# Editing a minibinder against a Branchiostoma cofilin-like protein

The binder covered a mixed surface on its target, a cofilin-like protein from Branchiostoma. One part was a helix bearing valine, methionine and lysine side chains, and beside it lay an acidic patch of aspartate and glutamate.

Target sequence: MASGIKVTDEVVAAYDEVKQKHKYKYVTFKVSDCETKIIVDTKVESSTYEEFQSSFPNDGARWSIYDFDYKNREGQDRNKLILVSWCPDSVKVKAKMMHASSTDALKKKCPATKVQATDYDELNFDEVRERILTTSQ

Starting design, a helical minibinder of 85 residues: KMSIEDLIEIKSEFQKVVKKMKKAAKKNPDKAKVLKKAEKAAKYIKEQIDELQGIDDPKLYREMAKVIKKDLNRKIKKFKKALKK

Co-folded model of the target and the binder:
């Protein structure tokens, strides 16, 4: 069967609740148990970045749309919607393949700045900020 | 066309980075945590290559090999950068 993982309407709605309505600080997505679709895992109204960072499982793949507040190099307040692609090294290669192809489909339906992470250090606030500053002139 | 030999060669490049990091960690204890992360990554890469060797479907094999190659190259870049700090 082709990698036909479907982005559900609920995922797109959750994305809009972060982007348009500012109802949630972040929402997290996962592949359904039957491996046919991307579904909403959690929706969180209020969170510190460190709470968000630690929310990812160390043995499973996830995505998240996070409303990222940071200061640029000039000290000015900036905000950017990020799509975290969380896929730790412990995930089996077949599941990594599914995650990678599904990330492309998800980014199409839920546009945001992609941030890839395989461990918690790669989600460190300063590491993420630096990647955004390097790519967002 | 990705072959297992290409992946083994790239893995050998990564192992050289880990070896250099072992030397650096002896000189600078602050690199001990980074070394442990590199060694863990090397373990997972070996497991990933073992997983690939069990795949009979040529199309699936090729796609999985592409994922492993991308991950391995990303790890090499990450740890070479950490070595230079």
């Amino acid at each position: 069967m082709a990698s036909g993982i479907k982005v559900t309407d609920e995922v797109v709605a959750a994305y809009d609740e972060v982007k348009q309505k500012h109802k949630y600080k972040y929402v997290t997505f996962k592949v359904s148990d039957c491996e046919t679709k991307i579904i909403v895992d959690t929706k969180v109204e209020s969170s510190t970045y460190e709470e968000f960072q630690s929310s990812f499982p160390n043995d499973g793949a996830r995505w998240s749309i996070y409303d990222f507040d940071y200061k640029n190099r000039e000290g000015q307040d900036r905000n950017k919607l990020i799509l975290v692609s969380w896929c730790p090294d412990s995930v089996k290669v077949k599941a990594k393949m599914m995650h990678a192809s599904s990330t492309d489909a998800l980014k199409k339906k839920c546009p945001a700045t992609k941030v890839q992470a395989t461990d918690y250090d790669e989600l460190n606030f300063d590491e993420v900020r630096e990647r955004i500053l390097t790519t967002s002139q | 066309k990705m072959s297992i030999e290409d992946l083994i060669e790239i893995k050998s490049e990564f192992q050289k980075v880990v070896k250099k990091m072992k030397k650096a960690a002896k000189k600078n204890p602050d690199k001990a945590k980074v070394l442990k992360k590199a060694e863990k990554a090397a373990k997972y890469i070996k497991e990933q290559i073992d997983e690939l060797q069990g795949i009979d479907d040529p199309k699936l094999y090729r796609e999985m090999a592409k994922v492993i190659k991308k991950d391995l190259n990303r790890k090499i870049k990450k740890f070479k950068k950490a070595l230079k700090k």

All structures here, and all gains, losses and ties in binding, were estimated by computation rather than measured. In each round, a script edited the best binder so far, called the parent, and the result was compared with that parent. Residues belong to the binder unless marked as the target's.

## Round 1

Alanine in place of Tyr44 and tyrosine in place of Arg74 were predicted to diminish binding greatly, so the parent stayed. On helix 2, Tyr44 had rested against target Asp89 and Ser90, whereas alanine only grazed the aspartate. On helix 3, Tyr74 traded arginine's salt bridge with target Glu122 for a hydrogen bond and lost the bond to the backbone of target Gln116.

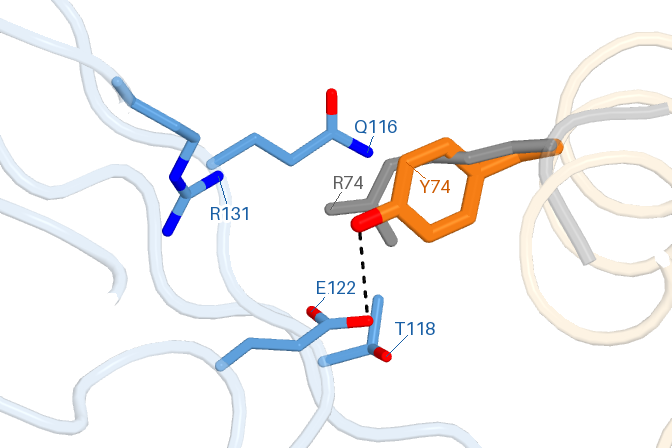
Tyrosine (orange) in place of Arg74 (gray), with target Gln116, Thr118, Glu122 and Arg131 in blue. Here and below, any dashes link polar atoms that lie close in one sampled model; a bond that most other predictions lack is treated as absent in the text.

## Round 2

Glutamine in place of Lys33 and aspartate in place of Gln48 were predicted to boost binding, and both were carried forward. Position 33 had no lasting target contact before or after. Asp48, on helix 2, kept glutamine's packing against target Val93 and added a salt bridge to target Lys96. That pairing of opposite charges seemed the likelier cause, though neither edit was tested alone.

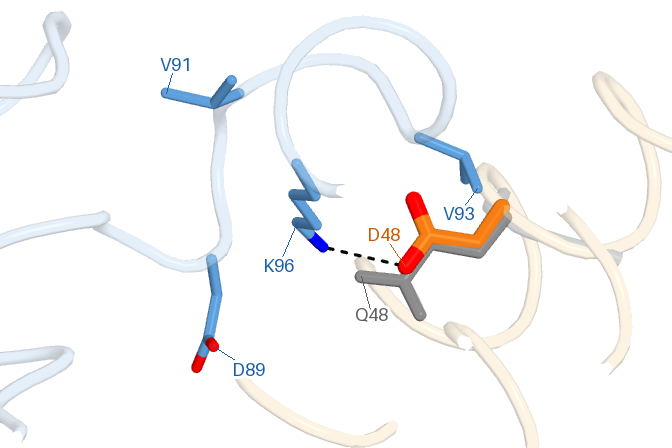
Aspartate in place of Gln48, with target Val93 and Lys96.

## Round 3

Binding was predicted to diminish with alanine in place of Tyr44, phenylalanine in place of Val67 and arginine in place of Lys81. Phe67, on helix 3, extended valine's contacts to target Ala100, but Ala44 lost target Ser90, and position 81 remained unengaged. Asp71 also lost its salt bridge to target Lys96, and Arg74 its backbone hydrogen bond. The edits were dropped.

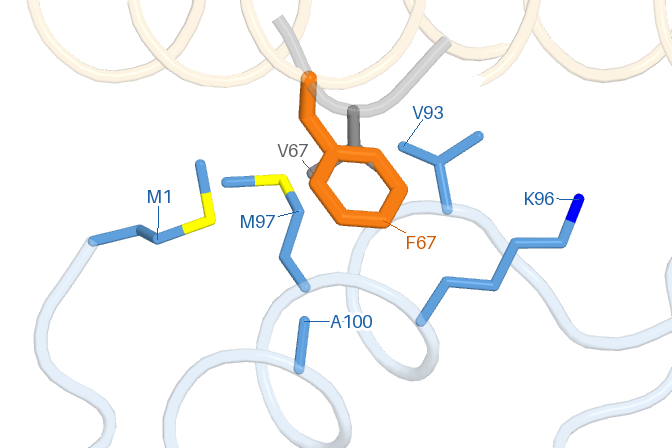
Phenylalanine in place of Val67, with target Val93, Lys96, Met97 and Ala100.

## Round 4

Aspartate in place of Glu51, valine in place of Met64 and tyrosine in place of Lys75 were predicted to diminish binding. The shorter Asp51 lost glutamate's hydrogen bonds to the backbone of target Val93 and Lys94. Val64 still met target Val93 and Met97. Tyr75 hydrogen-bonded to target Asp89, giving up lysine's salt bridge there and its bond to target Thr118. The parent stood.

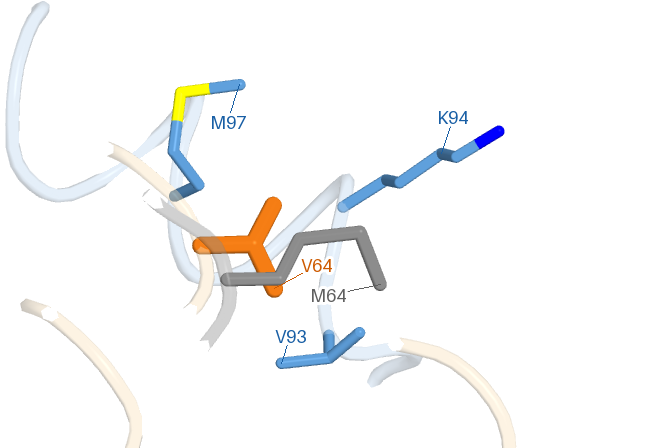
Valine in place of Met64, with target Val93, Lys94 and Met97.

## Round 5

Together, glutamate in place of Lys37, phenylalanine in place of Asp71 and alanine in place of Lys78 were predicted to diminish binding sharply. Salt bridges vanished from position 37 to target Asp121, from 71 to target Lys96, and from 78 to target Asp119 and Glu122. The packing of Phe67 against target Cys87, Lys96 and Thr118 apparently could not compensate, and nothing was kept.

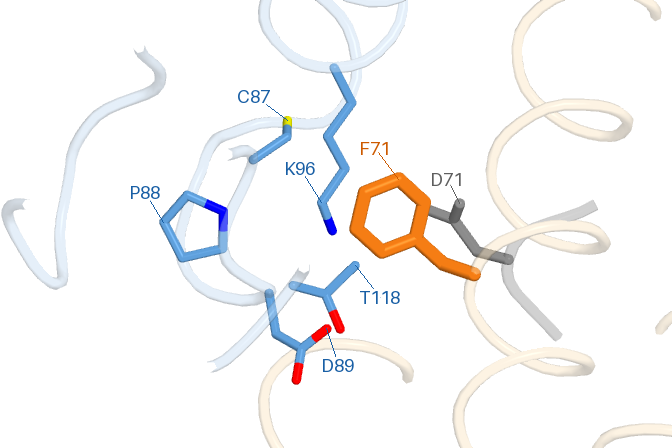
Phenylalanine in place of Asp71, with target Cys87, Lys96 and Thr118.

## Round 6

Leucine in place of Lys37, phenylalanine in place of Val67 and arginine in place of Lys78 were predicted to boost binding, giving a new parent. Leu37 exchanged a salt bridge for packing against target Asp119 and Asp121. Phe67 lay against target Lys96 and Met97, without valine's contact with target Val93. Arg78 kept lysine's salt bridges and added target Asp121, suggesting that its broad charged group suited the clustered carboxylates, although no edit could be credited alone.

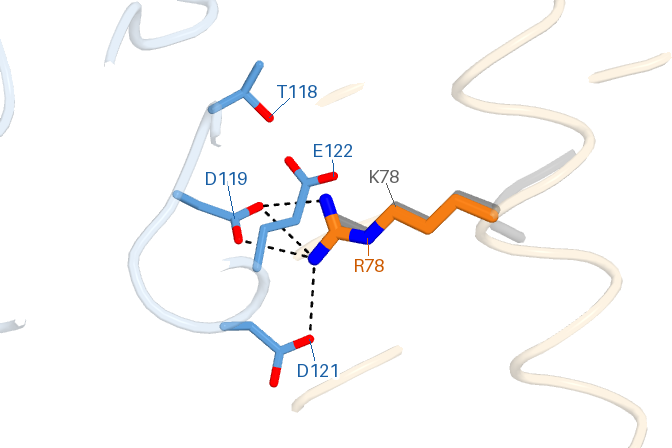
Arginine in place of Lys78, with target Asp119, Asp121 and Glu122.

## Round 7

With histidine in place of Phe14, alanine in place of Tyr44 and glutamine in place of Glu51, predicted binding held about level. Position 14, on helix 1, lay outside the interface, and Ala44 again lost target Ser90. Gln51 preserved glutamate's packing and its hydrogen bond to the backbone of target Val93, an interaction that needs no charge. The parent was retained.

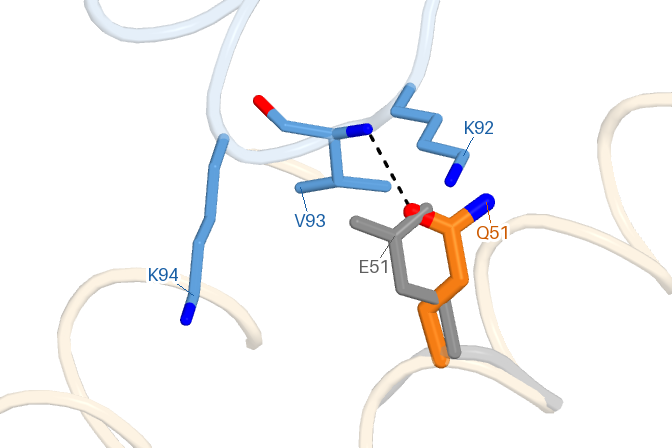
Glutamine in place of Glu51, with target Lys92, Val93 and Lys94.

## Round 8

Arginine in place of both Lys22 and Lys81 was predicted to leave binding essentially unchanged. Both edits conserved positive charge at positions with no persistent target contact before or after. Neither was adopted.

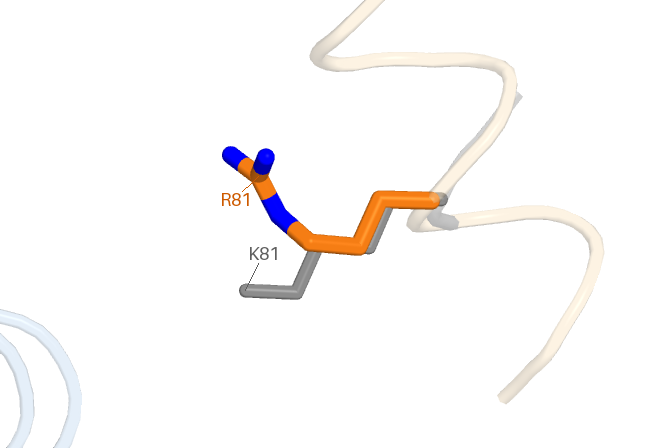
Arginine in place of Lys81, with no target residue near enough to draw.

## Round 9

Methionine in place of Asp48 and tryptophan in place of Ile68 were predicted to diminish binding severely, and were discarded. Met48 touched target Lys96 but could not form the salt bridge. Ile68 had sat against target Val93, while Trp68 met target Lys96 instead. The binder shifted, perhaps to accommodate the bulky ring, gaining contacts elsewhere but losing the backbone hydrogen bond made by Glu51.

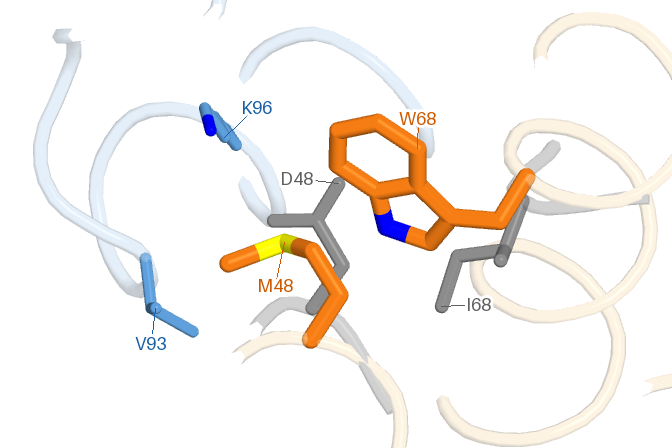
Methionine in place of Asp48 and tryptophan in place of Ile68, with target Val93 and Lys96 and the parent overlaid on the new pose.

## Round 10

Asparagine in place of Tyr44, with tyrosine in place of both Phe67 and Arg74, was predicted to diminish binding greatly. Asn44 lost target Ser90, while Tyr67 kept phenylalanine's contacts and added target Val93. As in round 1, Tyr74 lacked arginine's salt bridge and backbone hydrogen bond, a plausible source of the loss. The parent remained.

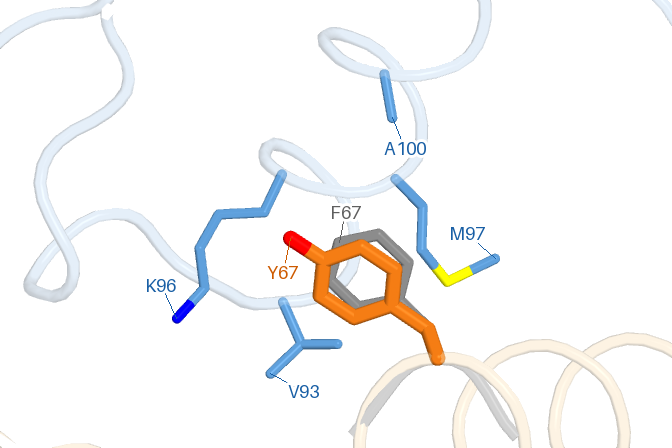
Tyrosine in place of Phe67, with target Val93, Lys96 and Met97.

## Round 11

Tryptophan in place of Ile55, isoleucine in place of Arg74 and arginine in place of Lys75 were predicted to diminish binding, and were set aside. Trp55, in a loop, leaned on target Lys94, which isoleucine had only brushed. However, Ile74 held none of arginine's contacts, and Arg75 kept the bridge to target Asp89 but lost target Thr118. New salt bridges from Lys36 and Lys40 may have softened the loss.

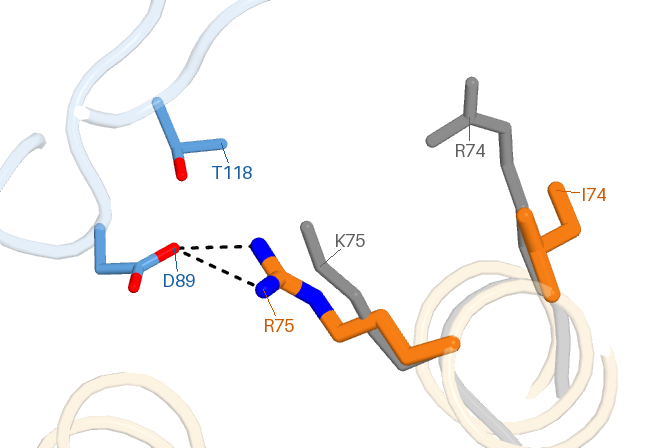
Isoleucine in place of Arg74 and arginine in place of Lys75, with target Asp89 and Thr118 and the parent overlaid on the new pose.

## Round 12

With alanine in place of Leu60 and asparagine in place of Arg78, binding was predicted to diminish steeply. Ala60 gave up only a glancing contact with target Lys94. The short, neutral Asn78 lost arginine's salt bridges across the acidic patch, probably the greater cost. Neither edit was kept.

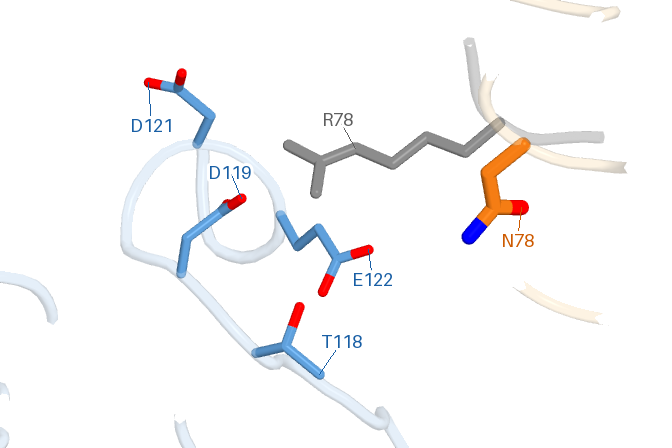
Asparagine in place of Arg78, with target Asp119, Asp121 and Glu122.

## Round 13

Alanine in place of both Leu37 and Tyr44, with phenylalanine in place of Glu51, left predicted binding about the same, and the parent stayed. Ala37 lost target Asp121 and only skimmed target Asp119, while Ala44 lost target Ser90. Phe51 surrendered the backbone hydrogen bond but lay against target Val93 and Lys94, possibly offsetting these losses.

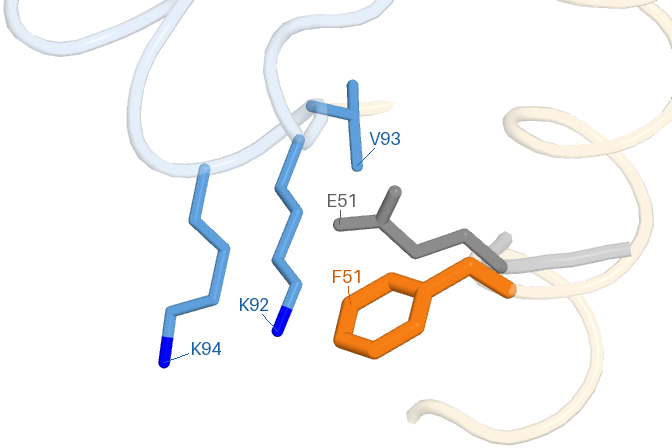
Phenylalanine in place of Glu51, with target Lys92, Val93 and Lys94.

## Round 14

Phenylalanine in place of Lys75 and leucine in place of Arg78 were predicted to diminish binding heavily. Phe75 merely rested against target Asp89, where lysine had formed a salt bridge, and Leu78 fell out of contact. Nonpolar side chains seemed poor substitutes for positive charge here, and both were dropped.

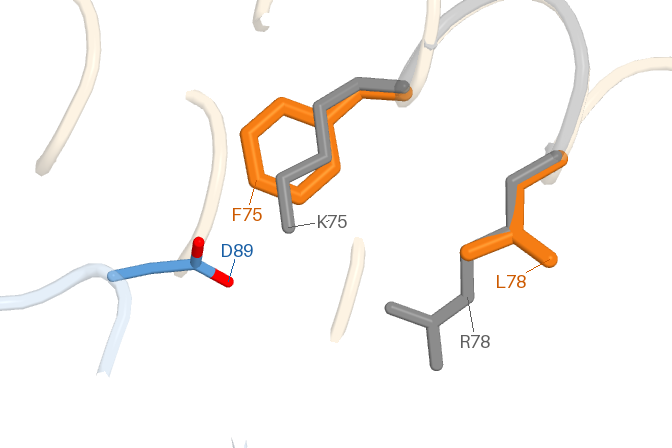
Leucine in place of Arg78 and phenylalanine in place of Lys75, with target Asp89 and the parent overlaid on the new pose.

## Round 15

Tyrosine in place of Met64 and histidine in place of Arg74 were predicted to diminish binding sharply, leaving the parent as it was. Like methionine, Tyr64 touched target Val93, Lys94 and Met97, so its contacts offered no explanation. Histidine, shorter than arginine and usually neutral, lost target Gln116 and scarcely reached target Glu122.

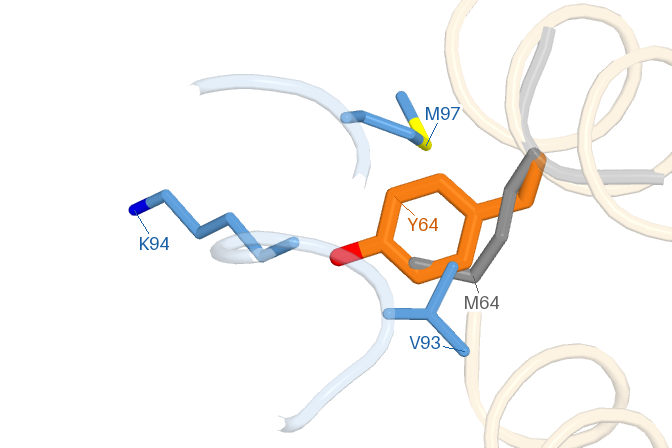
Tyrosine in place of Met64, with target Val93, Lys94 and Met97.

## Round 16

Leucine in place of Ala41, with glutamate in place of both Arg74 and Lys85, was predicted to diminish binding greatly. Leu41 lost alanine's faint contact with target Asp89. Glu74 retained none of arginine's interactions, and Glu85 lost lysine's salt bridge to target Glu127. Repulsion from the acidic surface may have contributed, and the edits were rejected.

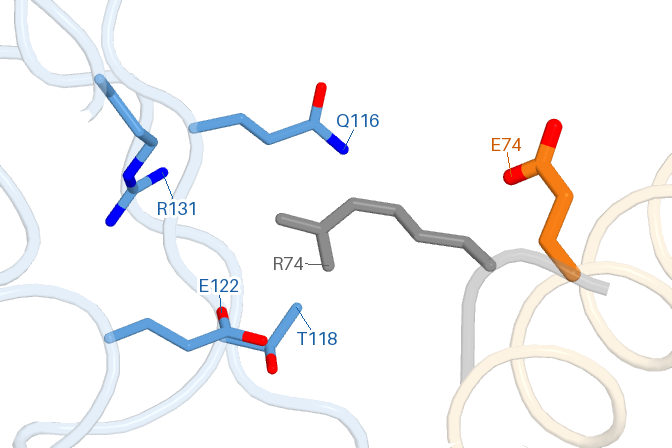
Glutamate in place of Arg74, with target Gln116, Glu122 and Arg131.

## The best design

The round 6 design was the best overall, predicted to bind far better than the start. It carried Gln33 and Asp48 from round 2, plus Leu37, Phe67 and Arg78.

Final sequence: KMSIEDLIEIKSEFQKVVKKMKKAAKKNPDKAQVLKLAEKAAKYIKEDIDELQGIDDPKLYREMAKFIKKDLNRKIKRFKKALKK

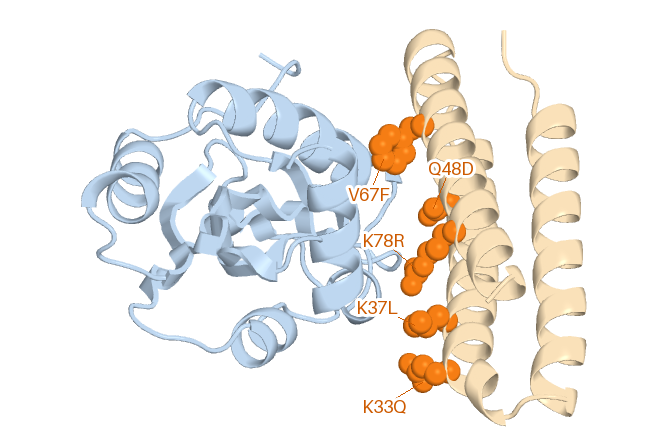
The final complex, with the target pale blue, the binder pale orange and side chains that differ from the start as orange spheres.

## What this target wants from a binder

The predictions favored long, positive side chains on helix 3, facing the target's acids. Arg74 engaged target Gln116 and Glu122, Lys75 met target Asp89 and Thr118, and Arg78 spanned target Asp119, Asp121 and Glu122. Every design that replaced Arg74 or Lys75, or removed the charge at 78, was predicted to bind less well, although other edits always came along.

Against the target helix bearing Val93, Lys96 and Met97, the predictions favored hydrophobic Met64, Phe67 and Ile68, with Asp48 pairing with the lysine. Phe67 entered in both a gain and a loss, so its own contribution remained uncertain. Helix 2 seemed more tolerant elsewhere, accepting alanine at 37 and 44, and glutamine or phenylalanine at 51, in some combinations.

The predictions argued against neutral or acidic residues at 74, uncharged ones at 75 and 78, and a bulky ring at 68 combined with loss of the acid at 48.